# A nanobody against a LuxR-related regulator

Our target was a LuxR C-terminal-related transcriptional regulator from Sutterellaceae, possibly just one domain of the protein. The site lay where its helices met a short loop, with hydrophobic side chains beside both acidic and basic ones.

The target sequence: MNLYSQLTEHQKKVVSLVAKGLTCSIIGERLGKSRRTIERHRGNVLRILRVDTPEELNNILAQISNGS

The starting nanobody, 125 residues long: QVQLQESGGGLVQAGGSLRLSCAASGRTISDYSMGWFRQAPGKEREFVAAISGYSGRTKYVDSVKGRFTISRDNSKNTVYLEMNSLKPEDTAVYYCGARDSFGPSYYDWSGVEYWGQGTQVTVSS

Predicted structure:
């Protein structure tokens, strides 16, 4: 069971924007939320995925798109 | 908005032990990777140890591996550096630093957002 499938649709949206390199400030502007709110949402997602780095995040996302 | 205050430094004989603390205030450190750095007189600040915010992974500079241990206690919003088997070359001002936990690696601290003021560690021979 992969941890990505446990994410809500909102959490998946946040992680996709994070993986594109957007800052929490820019993500907040796009989603109508404060930077601090996005920081909290990103932190919750990254803890579920157990990732600390963009490399780890992109590896998870690449696995899902290539062999899900 | 995060304030970091180191404590626990002092004078110790070679072979001795110290435990440094880095108390954070303003915000929880749960979204931050925390690290320890040191700077001896006439030298550049060097990385010592780090602990990531999300996975809890640790990293150490080779010269302290097996002697130093970084840990965190989220309930006290505090990070520790347990230093054992101290050597005169460990003499330095020790700094605590915090960066966004999500970054290229948790020991690459070019993006440090907050620094403490430092605590002196002196190891006599």
């Amino acid at each position: 069971m992969n941890l990505y499938s446990q994410l809500t649709e909102h959490q998946k949206k946040v992680v996709s924007l994070v993986a594109k390199g957007l800052t929490c400030s820019i993500i907040g502007e796009r989603l109508g939320k404060s930077r601090r709110t996005i920081e909290r949402h990103r932190g919750n997602v990254l803890r579920i995925l157990r990732v600390d780095t963009p490399e780890e995040l992109n590896n998870i996302l690449a696995q899902i798109s290539n062999g899900s | 908005q995060v304030q970091l205050q180191e404590s626990g430094g002092g004078l110790v004989q070679a072979g001795g032990s110290l435990r440094l603390s880095c108390a954070a205030s303003g915000r929880t450190i749960s979204d931050y990777s925390m690290g320890w750095f040191r700077q001896a007189p006439g030298k550049e600040r060097e990385f010592v140890a780090a602990i990531s915010g999300y996975s809890g992974r640790t990293k150490y500079v080779d010269s302290v591996k097996g002697r130093f241990t970084i840990s965190r206690d989220n309930s006290k919003n505090t990070v520790y550096l347990e230093m054992n088997s101290l050597k005169p070359e460990d003499t330095a001002v020790y700094y605590c630093g915090a960066r966004d936990s999500f970054g290229p690696s948790y020991y690459d601290w070019s993006g440090v957002e907050y620094w403490g003021q430092g605590t002196q560690v002196t190891v006599s021979s």

Every structure and every shift in binding here came from computation, and none from measurement. Numbering runs sequentially along each chain, with no antibody scheme. Substitutions were always in the binder, and each mutant was built on the best design so far, the baseline.

At the start, the binder's F102 in CDR3 lay against the target's V18, L46, D52, T53, P54 and L57, and its Y54 in CDR2 against the target's G43, L46 and R47. The binder's S52, S55 and G103 hydrogen-bonded to the target's D52, while its R57 formed salt bridges with D52 and E56.

## CDR3 and the acidic patch

Let's begin with F to I at position 102 and Y to N at 106, owing to which the complex was predicted to hold much as before. Isoleucine lost the ring's contacts with the target's V18, L46 and L57 but touched R42. Asparagine hydrogen-bonded to the target's E56, where tyrosine had only grazed D52. Losses and gains may have cancelled, and the baseline stayed.

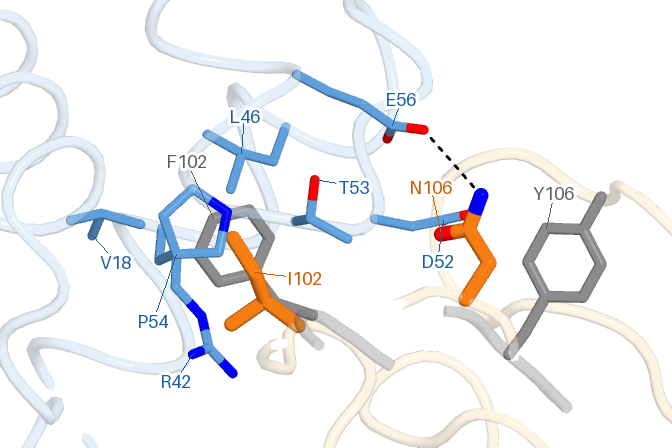
F to I at 102 and Y to N at 106 near the target's V18, L46, D52 and E56, with old side chains gray, new ones orange and target residues blue. Only one of the repeated predictions is pictured each time, with dashes for its possible hydrogen bonds; the discussion ignores those that don't recur across predictions.

G to S at position 103 and Y to R at 106 gave a predicted affinity gain. Serine kept glycine's backbone hydrogen bond to the target's D52, while arginine formed salt bridges with both D52 and E56. A positive charge between those carboxylates was the likelier cause, though the substitutions came together. This became the baseline.

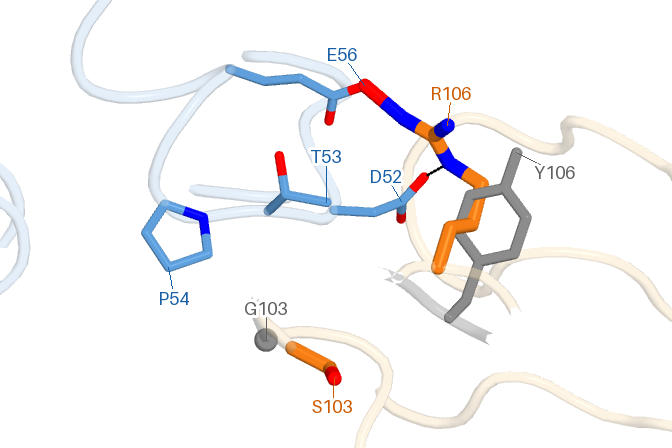
G to S at 103 and Y to R at 106 beside the target's D52 and E56.

## CDR1 and CDR3 across the site

The mutant with R to E at position 27, D to Y at 31 and S to L at 103 was expected to bind far more weakly than the baseline. No reliable pose emerged, so we have only the old contacts to reason from. The binder's R27 had sat near a like charge, the target's R36, so glutamate looked reasonable. But its D31 had paired with the target's R47, a salt bridge tyrosine cannot make.

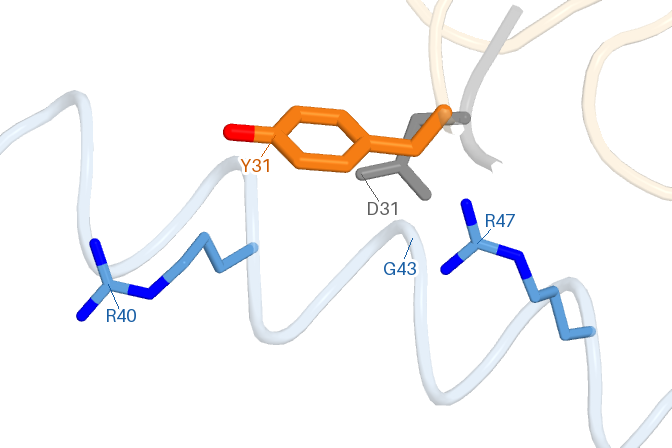
D to Y at 31 near the target's R40, G43 and R47.

With S to Y at position 101, F to Y at 102 and S to R at 103, the binder likely ranked far below the baseline. The model could not place it with confidence. Both serines had hydrogen-bonded to the target's D52, and large residues on either side of the ring may have crowded the loop.

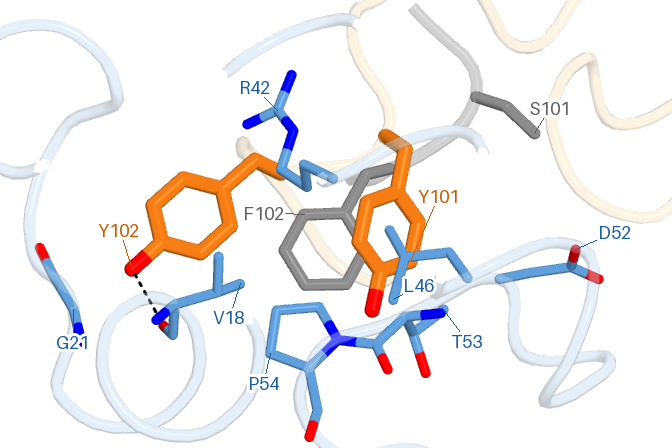
S to Y at 101 and F to Y at 102 near the target's V18, R42, L46 and D52.

Owing to D to K at position 31 and F to L at 102, the predicted complex weakened greatly, again without a dependable pose. Lysine put a positive charge where aspartate had paired with the target's R47, and leucine offered less surface than the ring to the target's hydrophobic patch. Either could have mattered.

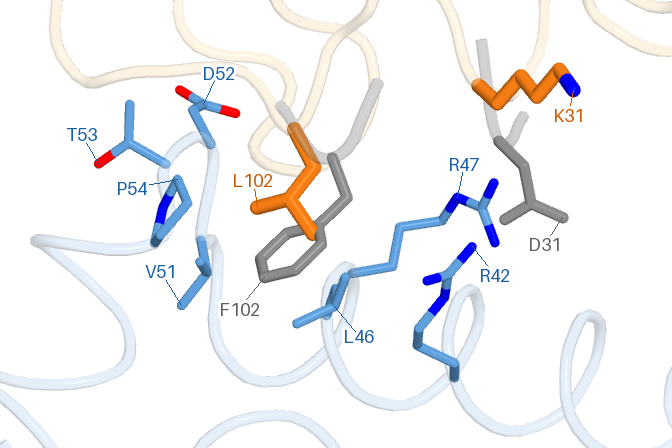
D to K at 31 and F to L at 102 near the target's L46, R47 and P54.

S to G at position 103 and P to L at 104 brought a large predicted loss of affinity, and the pose was unresolved. Glycine had already served at 103 in the starting design, so suspicion fell on 104. Proline had only brushed the target's T53 and P54, but its rigidity may have shaped the loop.

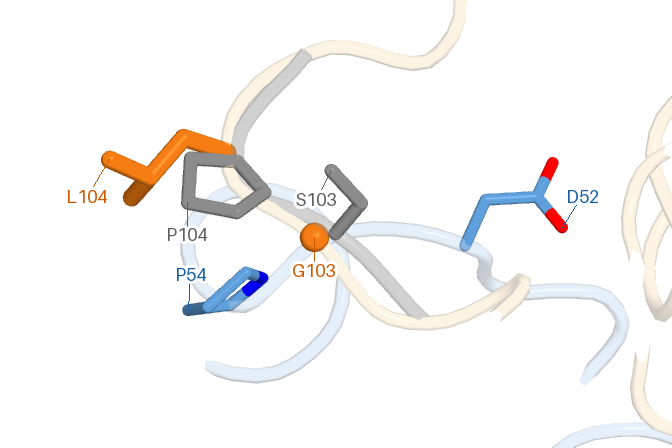
S to G at 103 and P to L at 104 beside the target's D52 and P54.

## Around CDR2 and the target's loop

The mutant with S to R at position 52, Y to K at 54 and S to A at 55 was expected to bind far more weakly, and had no trustworthy pose. The binder's Y54 had covered the target's G43, L46 and R47, and its S55 had hydrogen-bonded to D52. The substitutions removed both ring and hydroxyl, and probably brought positive charge near the target's R47.

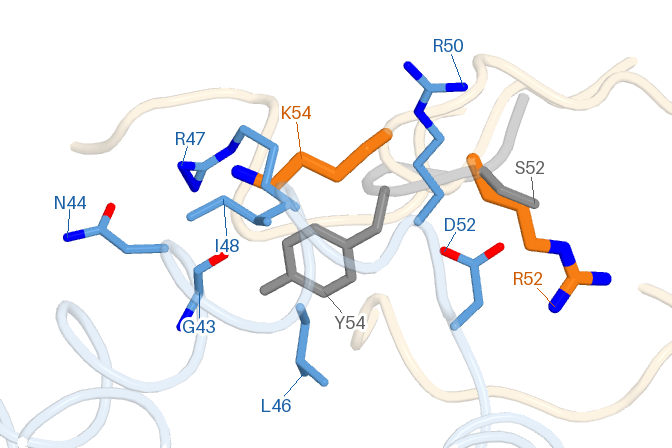
S to R at 52 and Y to K at 54, laid onto the baseline's pose, near the target's L46, R47 and D52.

With Y to K at position 54, S to G at 55 and S to T at 101, the binder likely fell far below the baseline. Its placement was uncertain too. Threonine kept a hydroxyl at 101, so I would suspect the shared loss of the CDR2 ring and the serine that had held the target's D52.

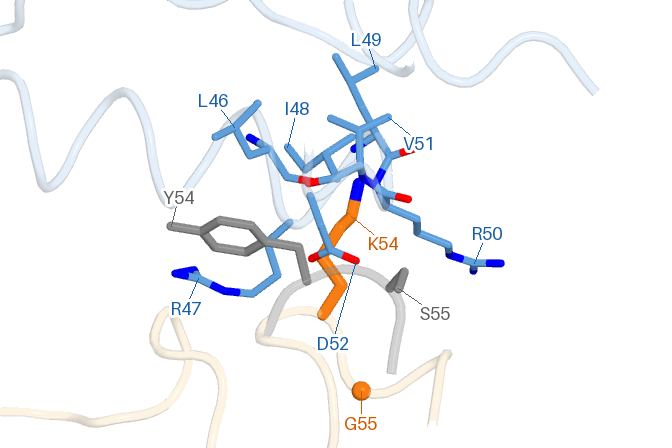
Y to K at 54 and S to G at 55, laid onto the baseline's pose, near the target's L46, R47 and D52.

Owing to S to F at position 55, D to E at 100 and F to E at 102, the modelled complex weakened sharply, and no convincing pose appeared. The binder's D100 had paired with the target's R42, which glutamate might still manage. At 102, though, glutamate brought charge to a largely hydrophobic patch beside the target's acidic D52, and phenylalanine at 55 lacked serine's hydroxyl.

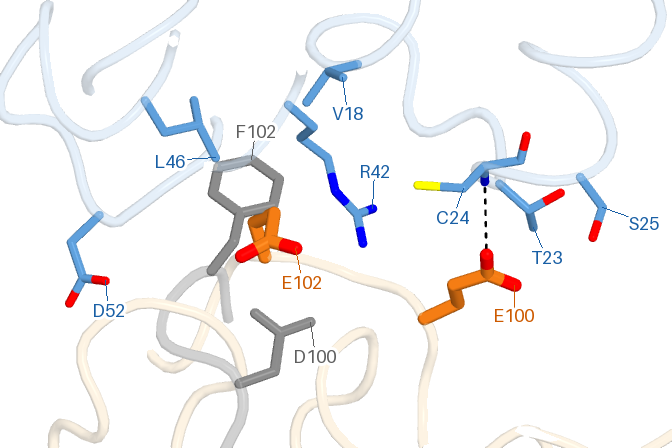
D to E at 100 and F to E at 102 near the target's V18, R42, L46 and D52.

S to K at position 30, D to N at 31 and S to I at 55 gave a predicted affinity loss. Position 30 now bonded to the target's R47 through the backbone, and the salt bridge from 31 became a hydrogen bond. Isoleucine rested on the target's R50 and D52 without serine's hydrogen bonds, and the binder's Y54 and S101 lost theirs to D52 as well. Packing apparently did not replace those polar contacts.

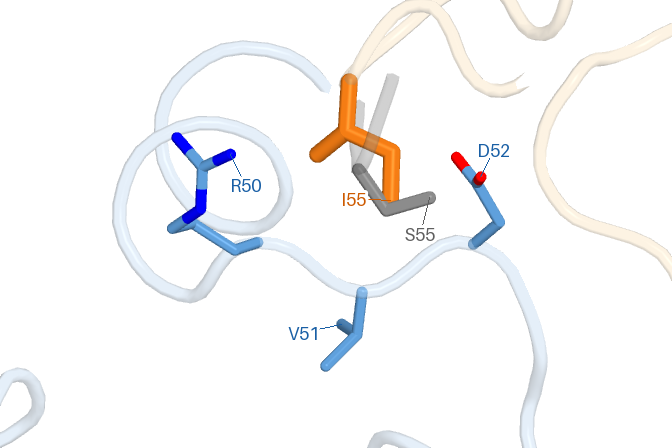
S to I at 55 beside the target's R50, V51 and D52.

The mutant with G to D at position 53 and R to N at 106 was expected to bind on par with the baseline, which we kept. Asparagine gave up the salt bridges to the target's D52 and E56. However, the new aspartate paired with the target's R47, and the binder's R57 with D52, so charge pairs elsewhere may have compensated.

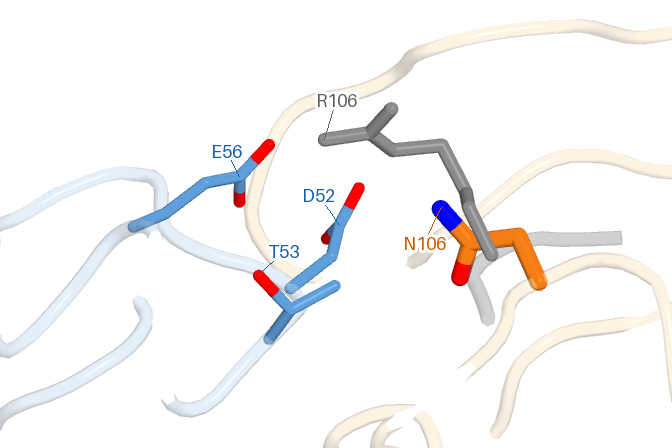
R to N at 106 near the target's D52, T53 and E56.

With S to M at position 55 and P to N at 104, the binder likely ranked far below the baseline. Methionine lay against the target's R50 and D52, keeping the backbone hydrogen bond to D52 but not the side-chain one. Asparagine scarcely met the target, yet the binder's S101 and S103 both lost their bonds to D52, suggesting that CDR3 had shifted.

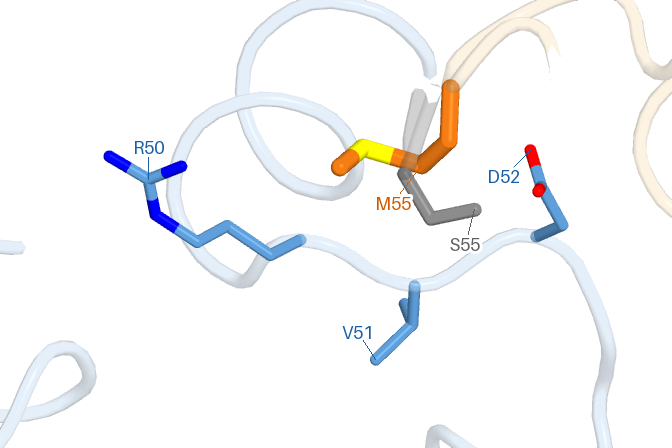
S to M at 55 beside the target's R50, V51 and D52.

## The CDR3 tip and its neighbours

Owing to S to N at position 30, F to Y at 102 and Y to D at 107, the predicted complex strengthened, and this became the baseline. Tyrosine touched the same target residues as phenylalanine, asparagine bonded to the target's R47 through the backbone, and 107 made no lasting contact before or after. The contacts did not explain the gain. They did show that tyrosine could fit at 102, pointing to its neighbours in the earlier mutant that carried it.

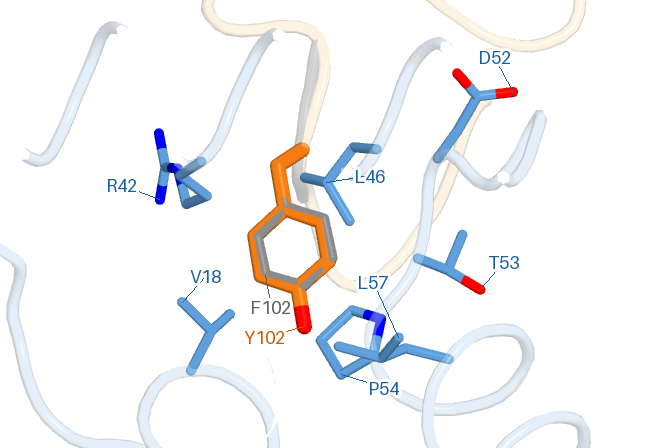
F to Y at 102 among the target's V18, R42, L46 and P54.

S to G at position 103 and R to E at 106 meant a predicted loss of affinity. Glycine kept the backbone bond to the target's D52, but glutamate now faced the negative charges of D52 and E56, where arginine had formed salt bridges. Repulsion was the natural reading.

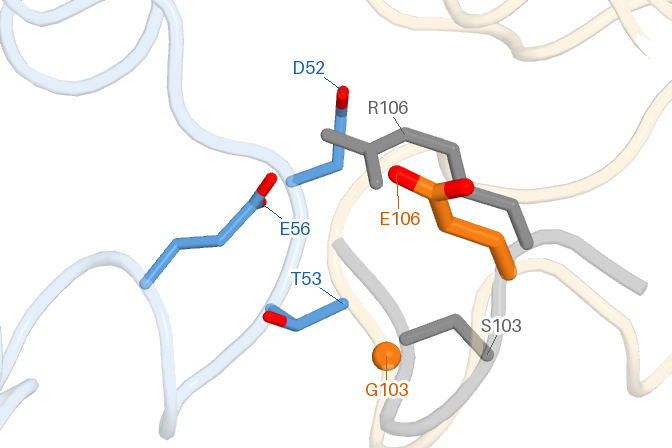
S to G at 103 and R to E at 106 near the target's D52 and E56.

The mutant with Y to W at position 102, S to N at 105 and E to D at 113 was expected to bind more strongly, and became the baseline. Tryptophan kept tyrosine's contacts and also reached the target's L57. Asparagine only grazed the target's T53, and 113 had no steady contact. The larger ring plausibly outweighed the lost links from the binder's D100 to the target's R42 and from S101 to D52, though it was not tested alone.

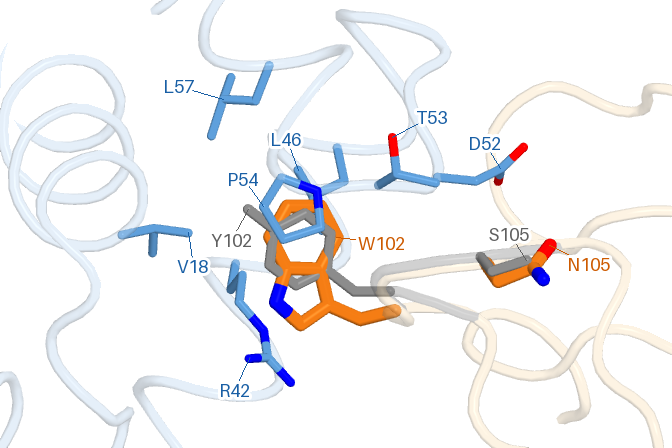
Y to W at 102 and S to N at 105 near the target's V18, L46, T53 and L57.

## The aromatic contacts of CDR2 and CDR3

With D to N at position 31, Y to D at 54 and S to L at 101, the binder likely ranked far below the baseline, and no credible pose was found. Position 31 lost the charge that had paired with the target's R47, and 54 lost the ring that had covered G43 and L46. Since acid and base alike appeared at 54 in much poorer mutants, packing probably mattered there more than charge.

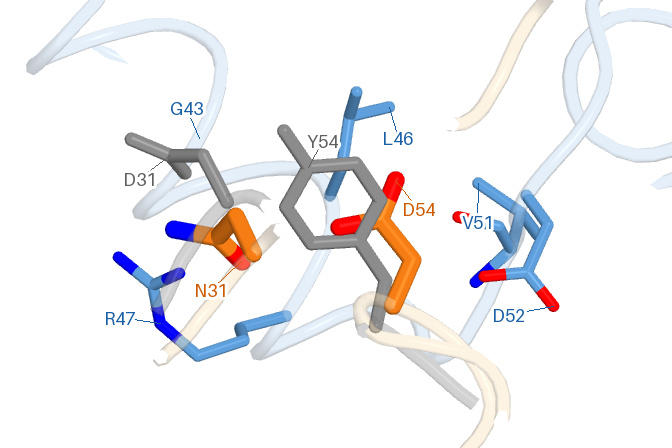
D to N at 31 and Y to D at 54, laid onto the baseline's pose, near the target's G43, L46 and R47.

Owing to W to F at position 102, S to G at 103 and P to G at 104, the modelled complex weakened greatly. The smaller ring no longer reached the target's R42 or L57, and the backbone bond from 103 to the target's D52 disappeared. Adjacent glycines may have left the loop too flexible.

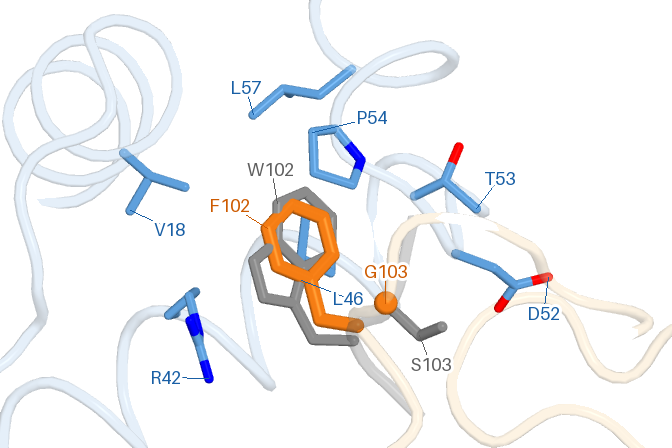
W to F at 102 and S to G at 103 near the target's R42, D52 and L57.

N to S at position 30, W to F at 102 and P to L at 104 gave a large predicted affinity loss. Serine only skimmed the target's R47, where asparagine had made a backbone hydrogen bond, and phenylalanine fell short of the target's L57. Leucine did rest on the target's P54, but the binder's Y54 lost its hold on D52. Without the proline, the fit may have shifted beyond CDR3.

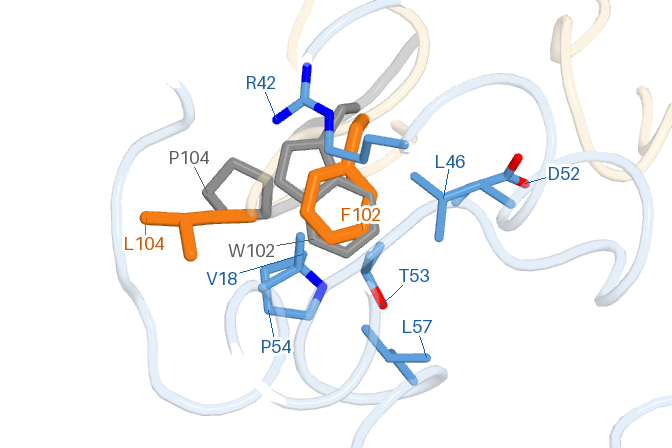
W to F at 102 and P to L at 104 near the target's V18, P54 and L57.

## The whole interface

The best design was therefore the baseline that introduced tryptophan at 102. Compared with the start, it carried N30, W102, S103, N105, R106, D107 and D113. It was predicted to bind far better, with moderate confidence in the modelled interface.

Its sequence: QVQLQESGGGLVQAGGSLRLSCAASGRTINDYSMGWFRQAPGKEREFVAAISGYSGRTKYVDSVKGRFTISRDNSKNTVYLEMNSLKPEDTAVYYCGARDSWSPNRDDWSGVDYWGQGTQVTVSS

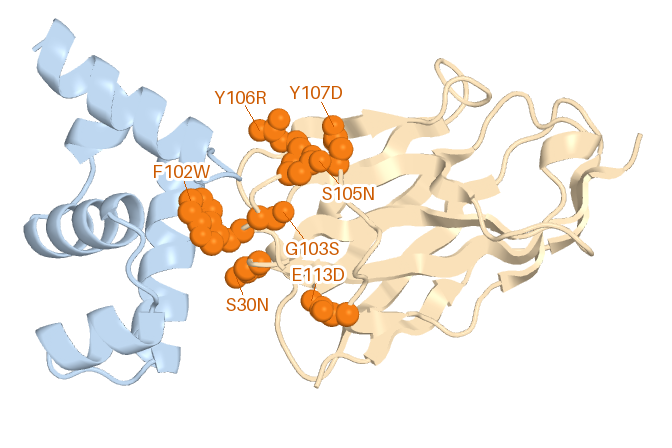
The final complex, with the target pale blue, the binder pale orange and side chains that differ from the start as orange spheres.

So what does this target want? Substitutions always came in groups, so these are inferences. The predictions favored a large aromatic at binder position 102, best of all tryptophan, spanning the target's V18, L46, P54 and L57, and tyrosine at 54 over the target's G43, L46 and R47. Around the target's D52 and E56, they favored serine at binder position 55, a backbone hydrogen bond from a small residue at 103, and arginine at 106, although asparagine was tolerated there alongside another substitution. Facing the target's R47, they favored aspartate at 31.

They disfavored negative charge at 102 or 106, a charged residue at 54, and bulky hydrophobic side chains at 55. Every mutant that replaced the binder's P104 was also predicted to bind far worse, so that proline looked worth keeping despite how little of the target it touched.